The surface covered by this nanobody lies near the N-terminus of its target, a bacterial SnoaL-like domain-containing protein. It takes in a helix bearing both charged and aliphatic side chains, the loop and short helix that follow, and part of a neighbouring strand.

Target sequence: MSEREKIVRLWFNMWLTQQDLGIDSIFAEDVVYTESWCPQYSDRETVKHWFEEWNTRGKVLAWDIKQFFHQGNQTVVVWYFKNQMDNGKIEEFDGISLIEWTQDNKIKTLKEFGCNLNNYNPYQNGNAPEFRNEKTNWF

Starting nanobody: QLQLVESGGGLVQAGGSLRLSCTASGSPNMAGWFRQGPGKEREFVAVINFAEGITYYVDSVKGRFTISRDNAKNTLYLQMNSLKSEDTAVYYCAAWKKVDDPYSTYWGKGTRVTVSS

Predicted structure:
């Protein structure tokens, strides 16, 4: 298991345990972390504060790594994510993280991309497709 | 429920060494050490995955501290070398076990380490 894969697994495990297991050791000081629903954190101190604050409002139930791809100074990690917020709301989705590394193996940038889980067959009822009329959070 | 019992704390001079132990009543998925210095919040020190033996350390202890485990004894170790006065703290064993989602977290009572100059 590469050092970069170990760092990604540690980051996910911090959320699963709700414990800072070395945020200061895995991110560049000037990291840019972008969530799939638009929030962006522009340094390590802010990422640490976000981690602490978020975990007072909910908990991550699952963050399952499916696959890694590596090319040069970049990693893509494919995952499944599920949380529960304090109001009982469950959120879950598939996603990927695109990571750029420093030469000393710290996360320099990380951008998350989400994908909805509720797939359906528009052709379930015949030859004319029927689409859901739903808003999504990314319009 | 996992029970955790730490031992090995004590008084040591700067530059010295100590070995902490933590025995769990069952097999955890991950376990590690945290510490709380005088007037400070509890902070991460080191963690190990029990199945694979993969280790992670806070930067301030890299090269000085070594975490290890014995799966047969459900025991976690922290070898602390080249101790400094800033390492003075109560050291807590922590463990995580996945019975259901999410992980359950268990804490020991702590063992005191005092590093004198």
């Amino acid at each position: 298991m590469s050092e970069r894969e170990k760092i990604v697994r540690l980051w996910f495990n911090m959320w699963l345990t709700q414990q800072d297991l070395g945020i200061d050791s895995i991110f560049a000081e000037d990291v840019v972390y972008t969530e799939s629903w638009c929030p962006q954190y522009s340094d390590r101190e802010t990422v640490k504060h976000w981690f602490e604050e978020w975990n007072t409002r909910g908990k991550v139930l699952a963050w399952d790594i499916k696959q890694f791809f590596h090319q040069g100074n970049q990693t893509v990690v494919v995952w499944y994510f599920k949380n529960q917020m304090d109001n009982g709301k469950i959120e879950e989705f598939d996603g990927i993280s695109l990571i750029e590394w420093t030469q000393d193996n710290k996360i320099k940038t990380l951008k998350e991309f989400g994908c909805n889980l509720n797939n359906y067959n528009p052709y379930q009822n015949g030859n004319a497709p029927e689409f859901r009329n739903e808003k999504t959070n990314w319009f | 429920q996992l029970q955790l019992v730490e031992s090995g704390g004590g008084l040591v001079q700067a530059g010295g060494s100590l070995r902490l132990s933590c025995t769990a009543s069952g097999s955890p998925n991950m376990a590690g050490w945290f510490r709380q210095g005088p007037g400070k919040e509890r902070e991460f020190v080191a963690v190990i995955n029990f199945a694979e033996g993969i280790t992670y350390y806070v930067d301030s202890v890299k090269g000085r501290f070594t975490i290890s485990r014995d799966n047969a004894k459900n025991t976690l170790y922290l070898q602390m070398n080249s101790l400094k006065s800033e390492d003075t703290a109560v050291y807590y064993c922590a463990a995580w076990k996945k019975v259901d989602d999410p992980y359950s977290t268990y804490w020991g009572k702590g063992t005191r380490v005092t590093v004198s100059s």

Residues are numbered sequentially along each chain, without an antibody numbering scheme. All structures and outcomes here come from computation, so they are plausible predictions that no experiment has checked. Each round mutates the best design so far, called the parent, and is judged against it.

## Round 1: Y56W

Y56W, at the edge of the binder's CDR2, is predicted to be advantageous. Like the tyrosine, the tryptophan rests on target Leu10 and hydrogen-bonds to the backbone of target Lys6, although packing against that lysine lapses. Nearby, binder Glu52 gains a salt bridge to target Arg9, and the backbone of binder Thr55 bonds to Lys6. The larger ring may seat CDR2 better against the helix. This variant becomes the parent.

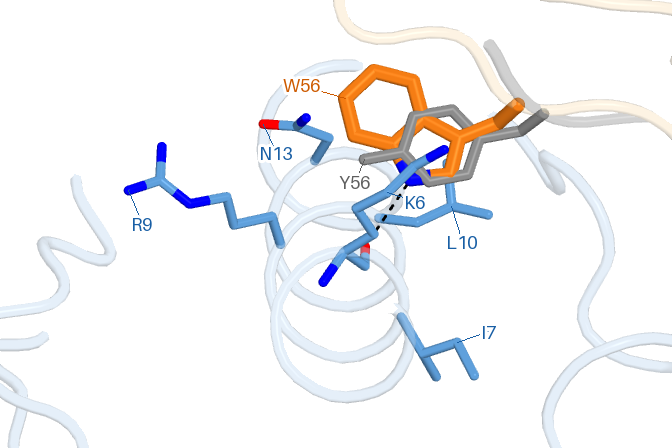
Y56W, with the old side chain in gray, the new one in orange, and target residues including Lys6, Arg9 and Leu10 in blue. Dashes in these pictures mark polar contacts in a single prediction; some don't hold up in repeat predictions, and the text doesn't count them.

## Round 2: I54Y+W56Y+K98R

The prediction for I54Y+W56Y+K98R is damaging, and the parent stays. Binder Tyr54 covers target Met1 and Lys6 as the isoleucine did, while Arg98 only grazes target Leu61 and Asp64. The restored Tyr56 meets Leu10 without the hydrogen bond, and both gains of round 1 disappear. Giving up the tryptophan is a plausible cause, though it is not isolated here.

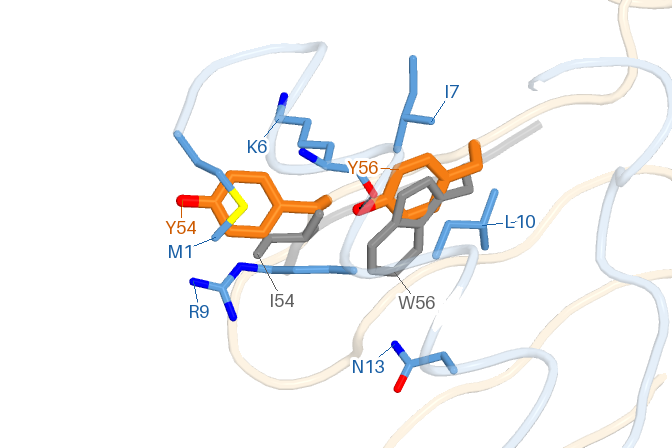
W56Y and I54Y beside target Met1, Lys6, Arg9 and Leu10.

## Round 3: E52D+W96R+T105L

E52D+W96R+T105L is predicted to be severely damaging and is discarded. The variant cannot be placed reliably on the target, so only the parent's contacts offer clues. Aspartate shortens the side chain that reaches target Arg9, and arginine replaces a CDR3 ring lying on target Thr17 and Gln19. Binder Thr105 has little contact to lose.

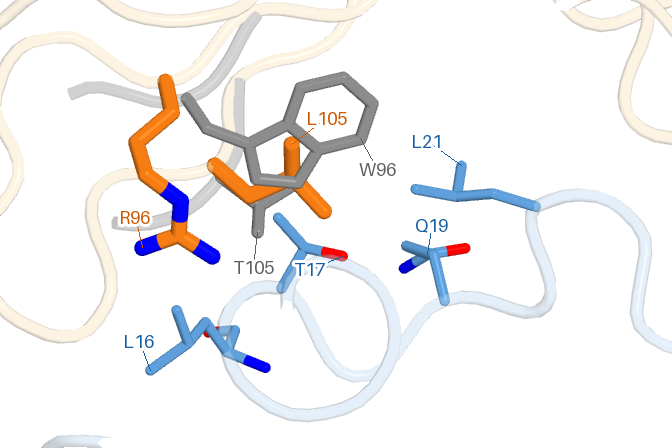
W96R and T105L near target Thr17 and Gln19, with the variant laid onto the parent's pose.

## Round 4: M30L+I54F+W96T

Together, M30L+I54F+W96T are expected to be very damaging. No dependable binding geometry emerges. In the parent, binder Met30 touches target Asn13, and Ile54 touches target Met1 and Lys6. Both replacements remain hydrophobic, whereas threonine removes most of the surface of Trp96, making it a reasonable but unproven suspect.

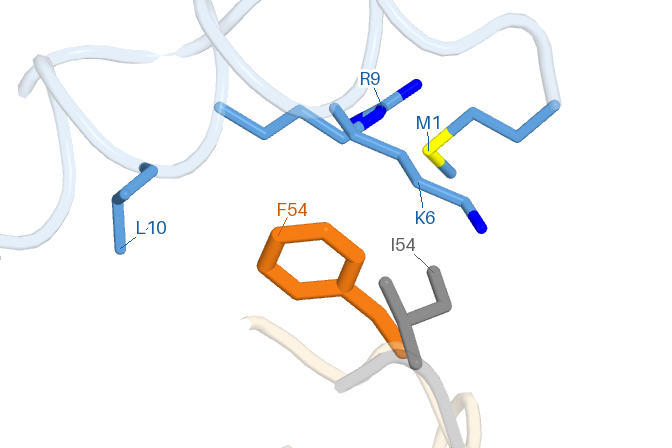
I54F among target Met1, Lys6, Arg9 and Leu10.

## Round 5: D101E+P102D+T105I

The CDR3 combination D101E+P102D+T105I is predicted to be damaging. Binder Glu101 stays on target Leu61 and adds a salt bridge to target Lys82, and Ile105 reaches target Gln19. However, Asp102 keeps only target Lys59 of the proline's two partners, losing Leu61, and the Glu52 salt bridge opens. The new contacts apparently fail to repay these losses.

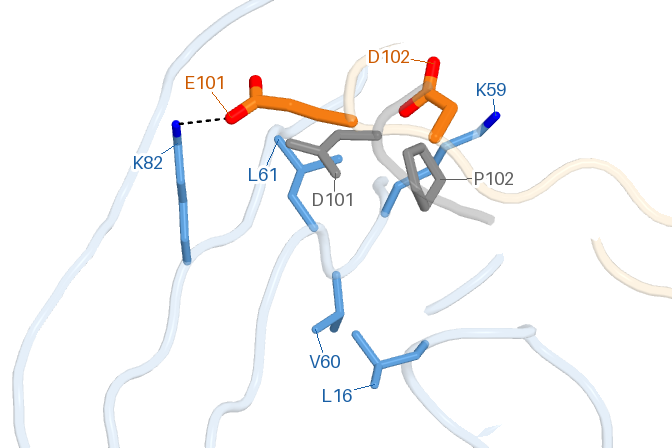
P102D and D101E facing target Lys59, Leu61 and Lys82.

## Round 6: Y103T

On its own, Y103T is predicted to be severely damaging. Binder Tyr103 leans on target Leu16, while threonine instead touches target Gln18 and Lys59. Binder Asp101 also leaves Leu61, and Glu52 parts from Arg9. Losses so far apart suggest that the aromatic ring, a good partner for leucine, helps position the whole nanobody.

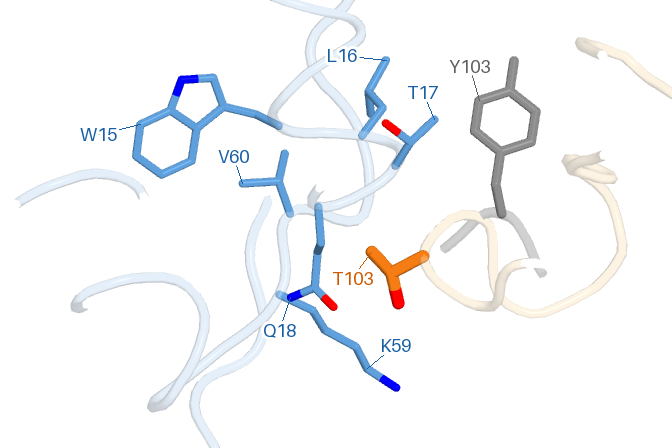
Y103T with target Leu16, Gln18 and Lys59.

## Round 7: W96H

W96H comes out as highly damaging in the prediction. Binder Trp96 spans target Thr17 and Gln19, where the helix gives way to a loop, but histidine reaches only Thr17. The Glu52 salt bridge is again lost. A smaller, more polar ring seems unable to stand in for the broad face of an indole.

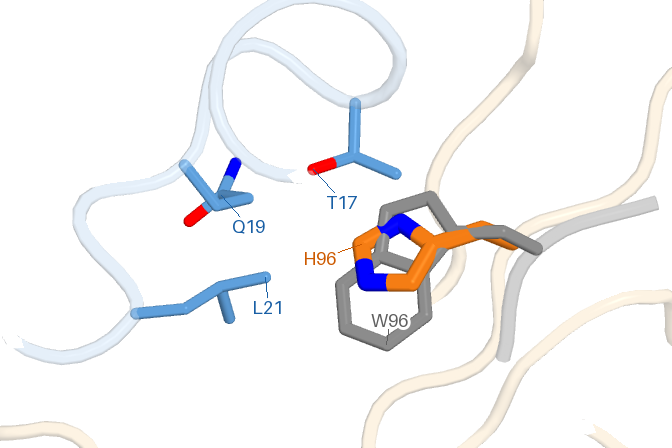
W96H next to target Thr17, Gln19 and Leu21.

## Round 8: E52Q+W56L+D101W

E52Q+W56L+D101W is predicted to be very damaging. Glutamine removes the charge paired with target Arg9, leucine cannot donate the side-chain hydrogen bond to target Lys6, and tryptophan adds bulk beside target Leu61. Any of these could matter, but the modelled complex is too uncertain to tell.

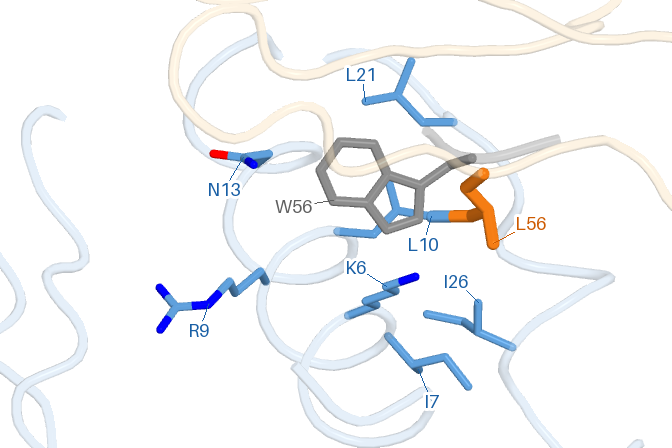
W56L surrounded by target Lys6, Ile7, Leu10 and Ile26.

## Round 9: D101E

Taken alone, D101E is predicted to be tolerated, with no clear change. The longer binder side chain keeps target Leu61 and bridges to target Lys82. The cost of stripping water from both charges may offset their attraction. The parent is retained, and the damage in round 5 now appears to involve the other two mutations.

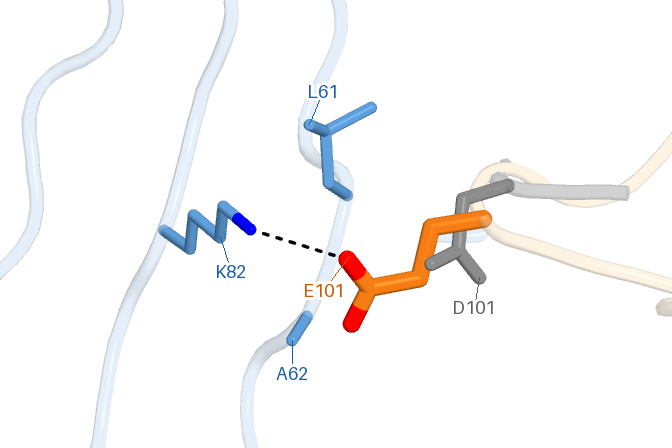
D101E alongside target Leu61, Ala62 and Lys82.

## Round 10: W96R+D101N+Y103P

A severely damaging effect is predicted for W96R+D101N+Y103P. The variant has no trustworthy placement from which to read contacts. It loses a charge beside target Leu61 and both rings covering target Leu16, Thr17 and Gln19, so the result agrees with rounds 6 and 7.

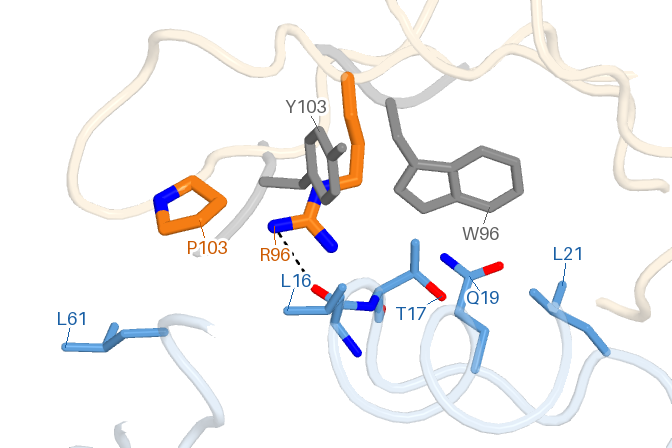
W96R and Y103P near target Leu16, Thr17 and Gln19.

## Round 11: A51V+I54Y+D101E

A51V+I54Y+D101E is predicted to be advantageous, and all three mutations enter the parent. Binder Tyr54 keeps target Met1 and Lys6, extends over Arg9 and Leu10, and hydrogen-bonds to Asn13. Binder Glu52 also bonds to Asn13 and settles against Arg9, Met30 reaches target Thr17, and Glu101 pairs with Lys82. The hydrogen bonds from binder Thr55 and Trp56 to Lys6 are lost.

Tyrosine offers both a flat face and a hydroxyl to this mixed surface, making it a likely contributor. Yet it made none of these extra contacts beside Tyr56 in round 2, so context appears to matter. Val51 has no lasting target contact but could shape the loop, and the credit cannot be divided.

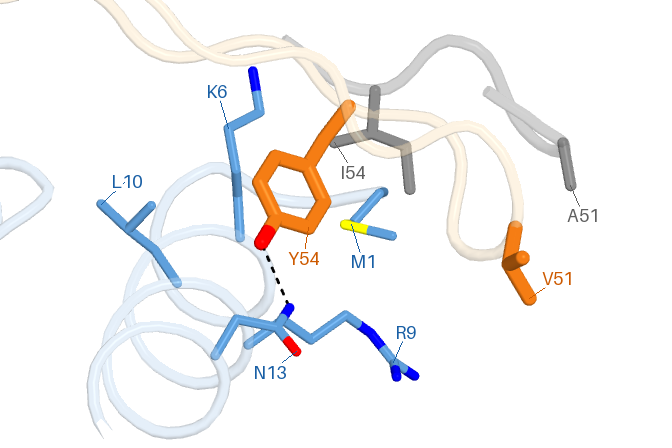
I54Y and A51V with target Met1, Lys6, Arg9, Leu10 and Asn13.

## Round 12: E52D+Y54W+W96L

Against the new parent, E52D+Y54W+W96L is predicted to be highly damaging. Binder Asp52 loses target Arg9 and Asn13, Trp54 retains only Leu10, and Leu96 trades Gln19 for Leu21. Binder Asp59 gains a salt bridge to target Lys106, but Glu101 loses its own. The network around Asn13 may depend on exact side-chain length and shape, although replacing Trp96 could itself explain much of the harm.

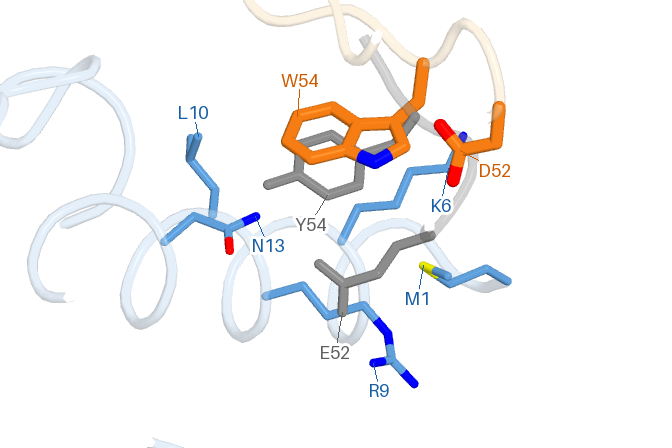
Y54W and E52D opposite target Arg9, Leu10 and Asn13.

## Round 13: P102I

P102I is expected to be tolerated but brings no gain, so proline stays. Binder Pro102 sits against target Lys59 and Leu61, whereas isoleucine merely brushes Leu61. Binder Trp96 picks up target Leu21 as Met30 releases Thr17. Close packing at position 102 seems dispensable.

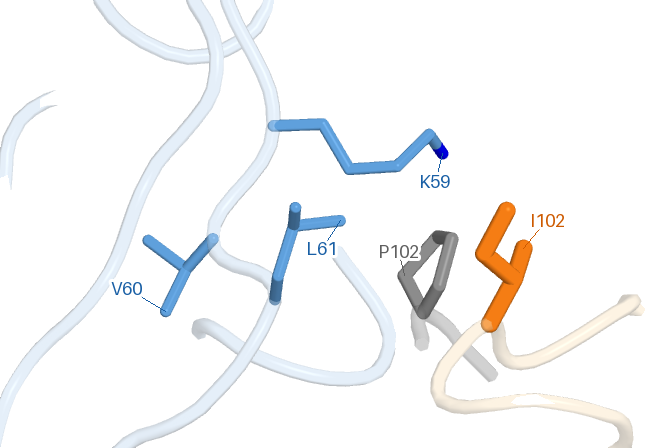
P102I beside target Lys59, Val60 and Leu61.

## Round 14: W56V+W96N+P102L

The prediction for W56V+W96N+P102L is severely damaging. In this parent, binder Trp56 touches target Glu3, Lys6, Ile7, Leu10 and Ile26 and hydrogen-bonds to Ser25. Valine keeps only Leu10. Binder Asn96 loses Gln19, Leu102 loses Leu61, and the Glu101 salt bridge breaks. Shrinking both tryptophans probably accounts for most of the decline.

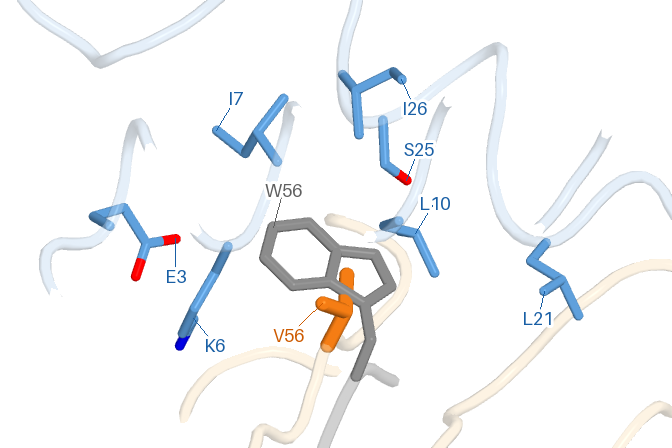
W56V among target Glu3, Lys6, Ile7, Leu10, Ser25 and Ile26.

## Round 15: P102V

P102V is predicted to be tolerated, about level with the parent, and is not adopted. Valine only skims target Lys59 and Leu61, while binder Met30 loses Thr17 and Trp56 loses Lys6. As with isoleucine, a nonpolar replacement loosens contacts at little apparent cost.

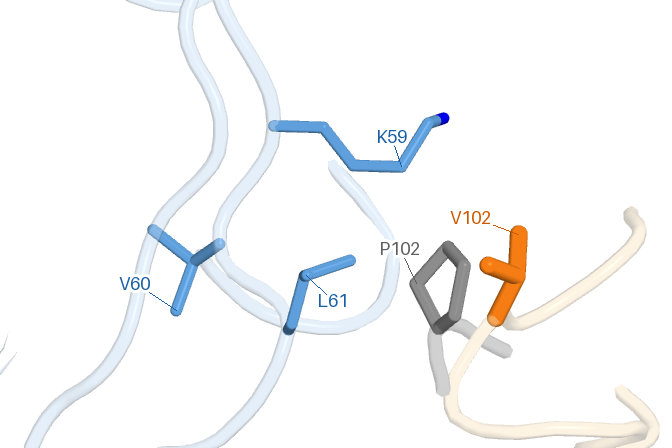
P102V beside target Lys59, Val60 and Leu61.

## The resulting design

The best design is the parent from round 11, carrying A51V+I54Y+Y56W+D101E. It is predicted to be far better than the starting nanobody, and its interface is modelled with confidence.

Final sequence: QLQLVESGGGLVQAGGSLRLSCTASGSPNMAGWFRQGPGKEREFVAVINFVEGYTWYVDSVKGRFTISRDNAKNTLYLQMNSLKSEDTAVYYCAAWKKVDEPYSTYWGKGTRVTVSS

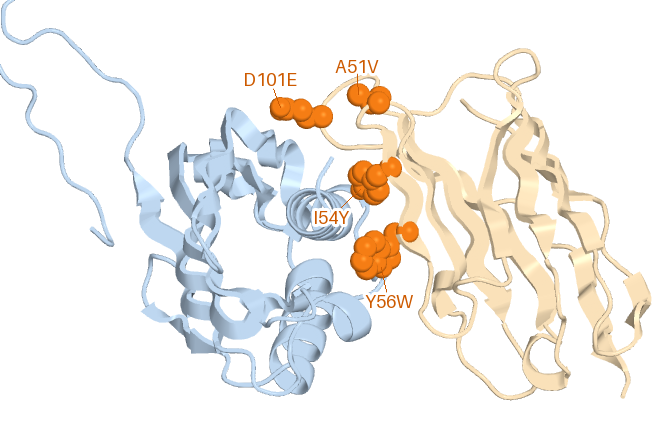
The final complex, with the target in pale blue, the binder in pale orange, and the side chains changed by A51V+I54Y+Y56W+D101E as orange spheres.

## What this target wants

The predictions favor two aromatic clusters on the binder. Around CDR2, Trp56 fits between the target's helices at Ile7, Leu10 and Ile26, while Tyr54 and a full-length glutamate at position 52 share target Arg9 and Asn13. The preferences at 52 and 54 are less certain, since they rest on combined mutations. In CDR3, Trp96 covers target Thr17 and Gln19, and Tyr103 covers Leu16. Single mutations support both.

The edge facing the target's strands is more permissive, accepting aspartate or glutamate at binder position 101 and proline, isoleucine or valine at 102, where aspartate is suspect. The predictions argue against shrinking the rings at 56, 96 and 103, and against assuming that an added salt bridge will by itself improve a design.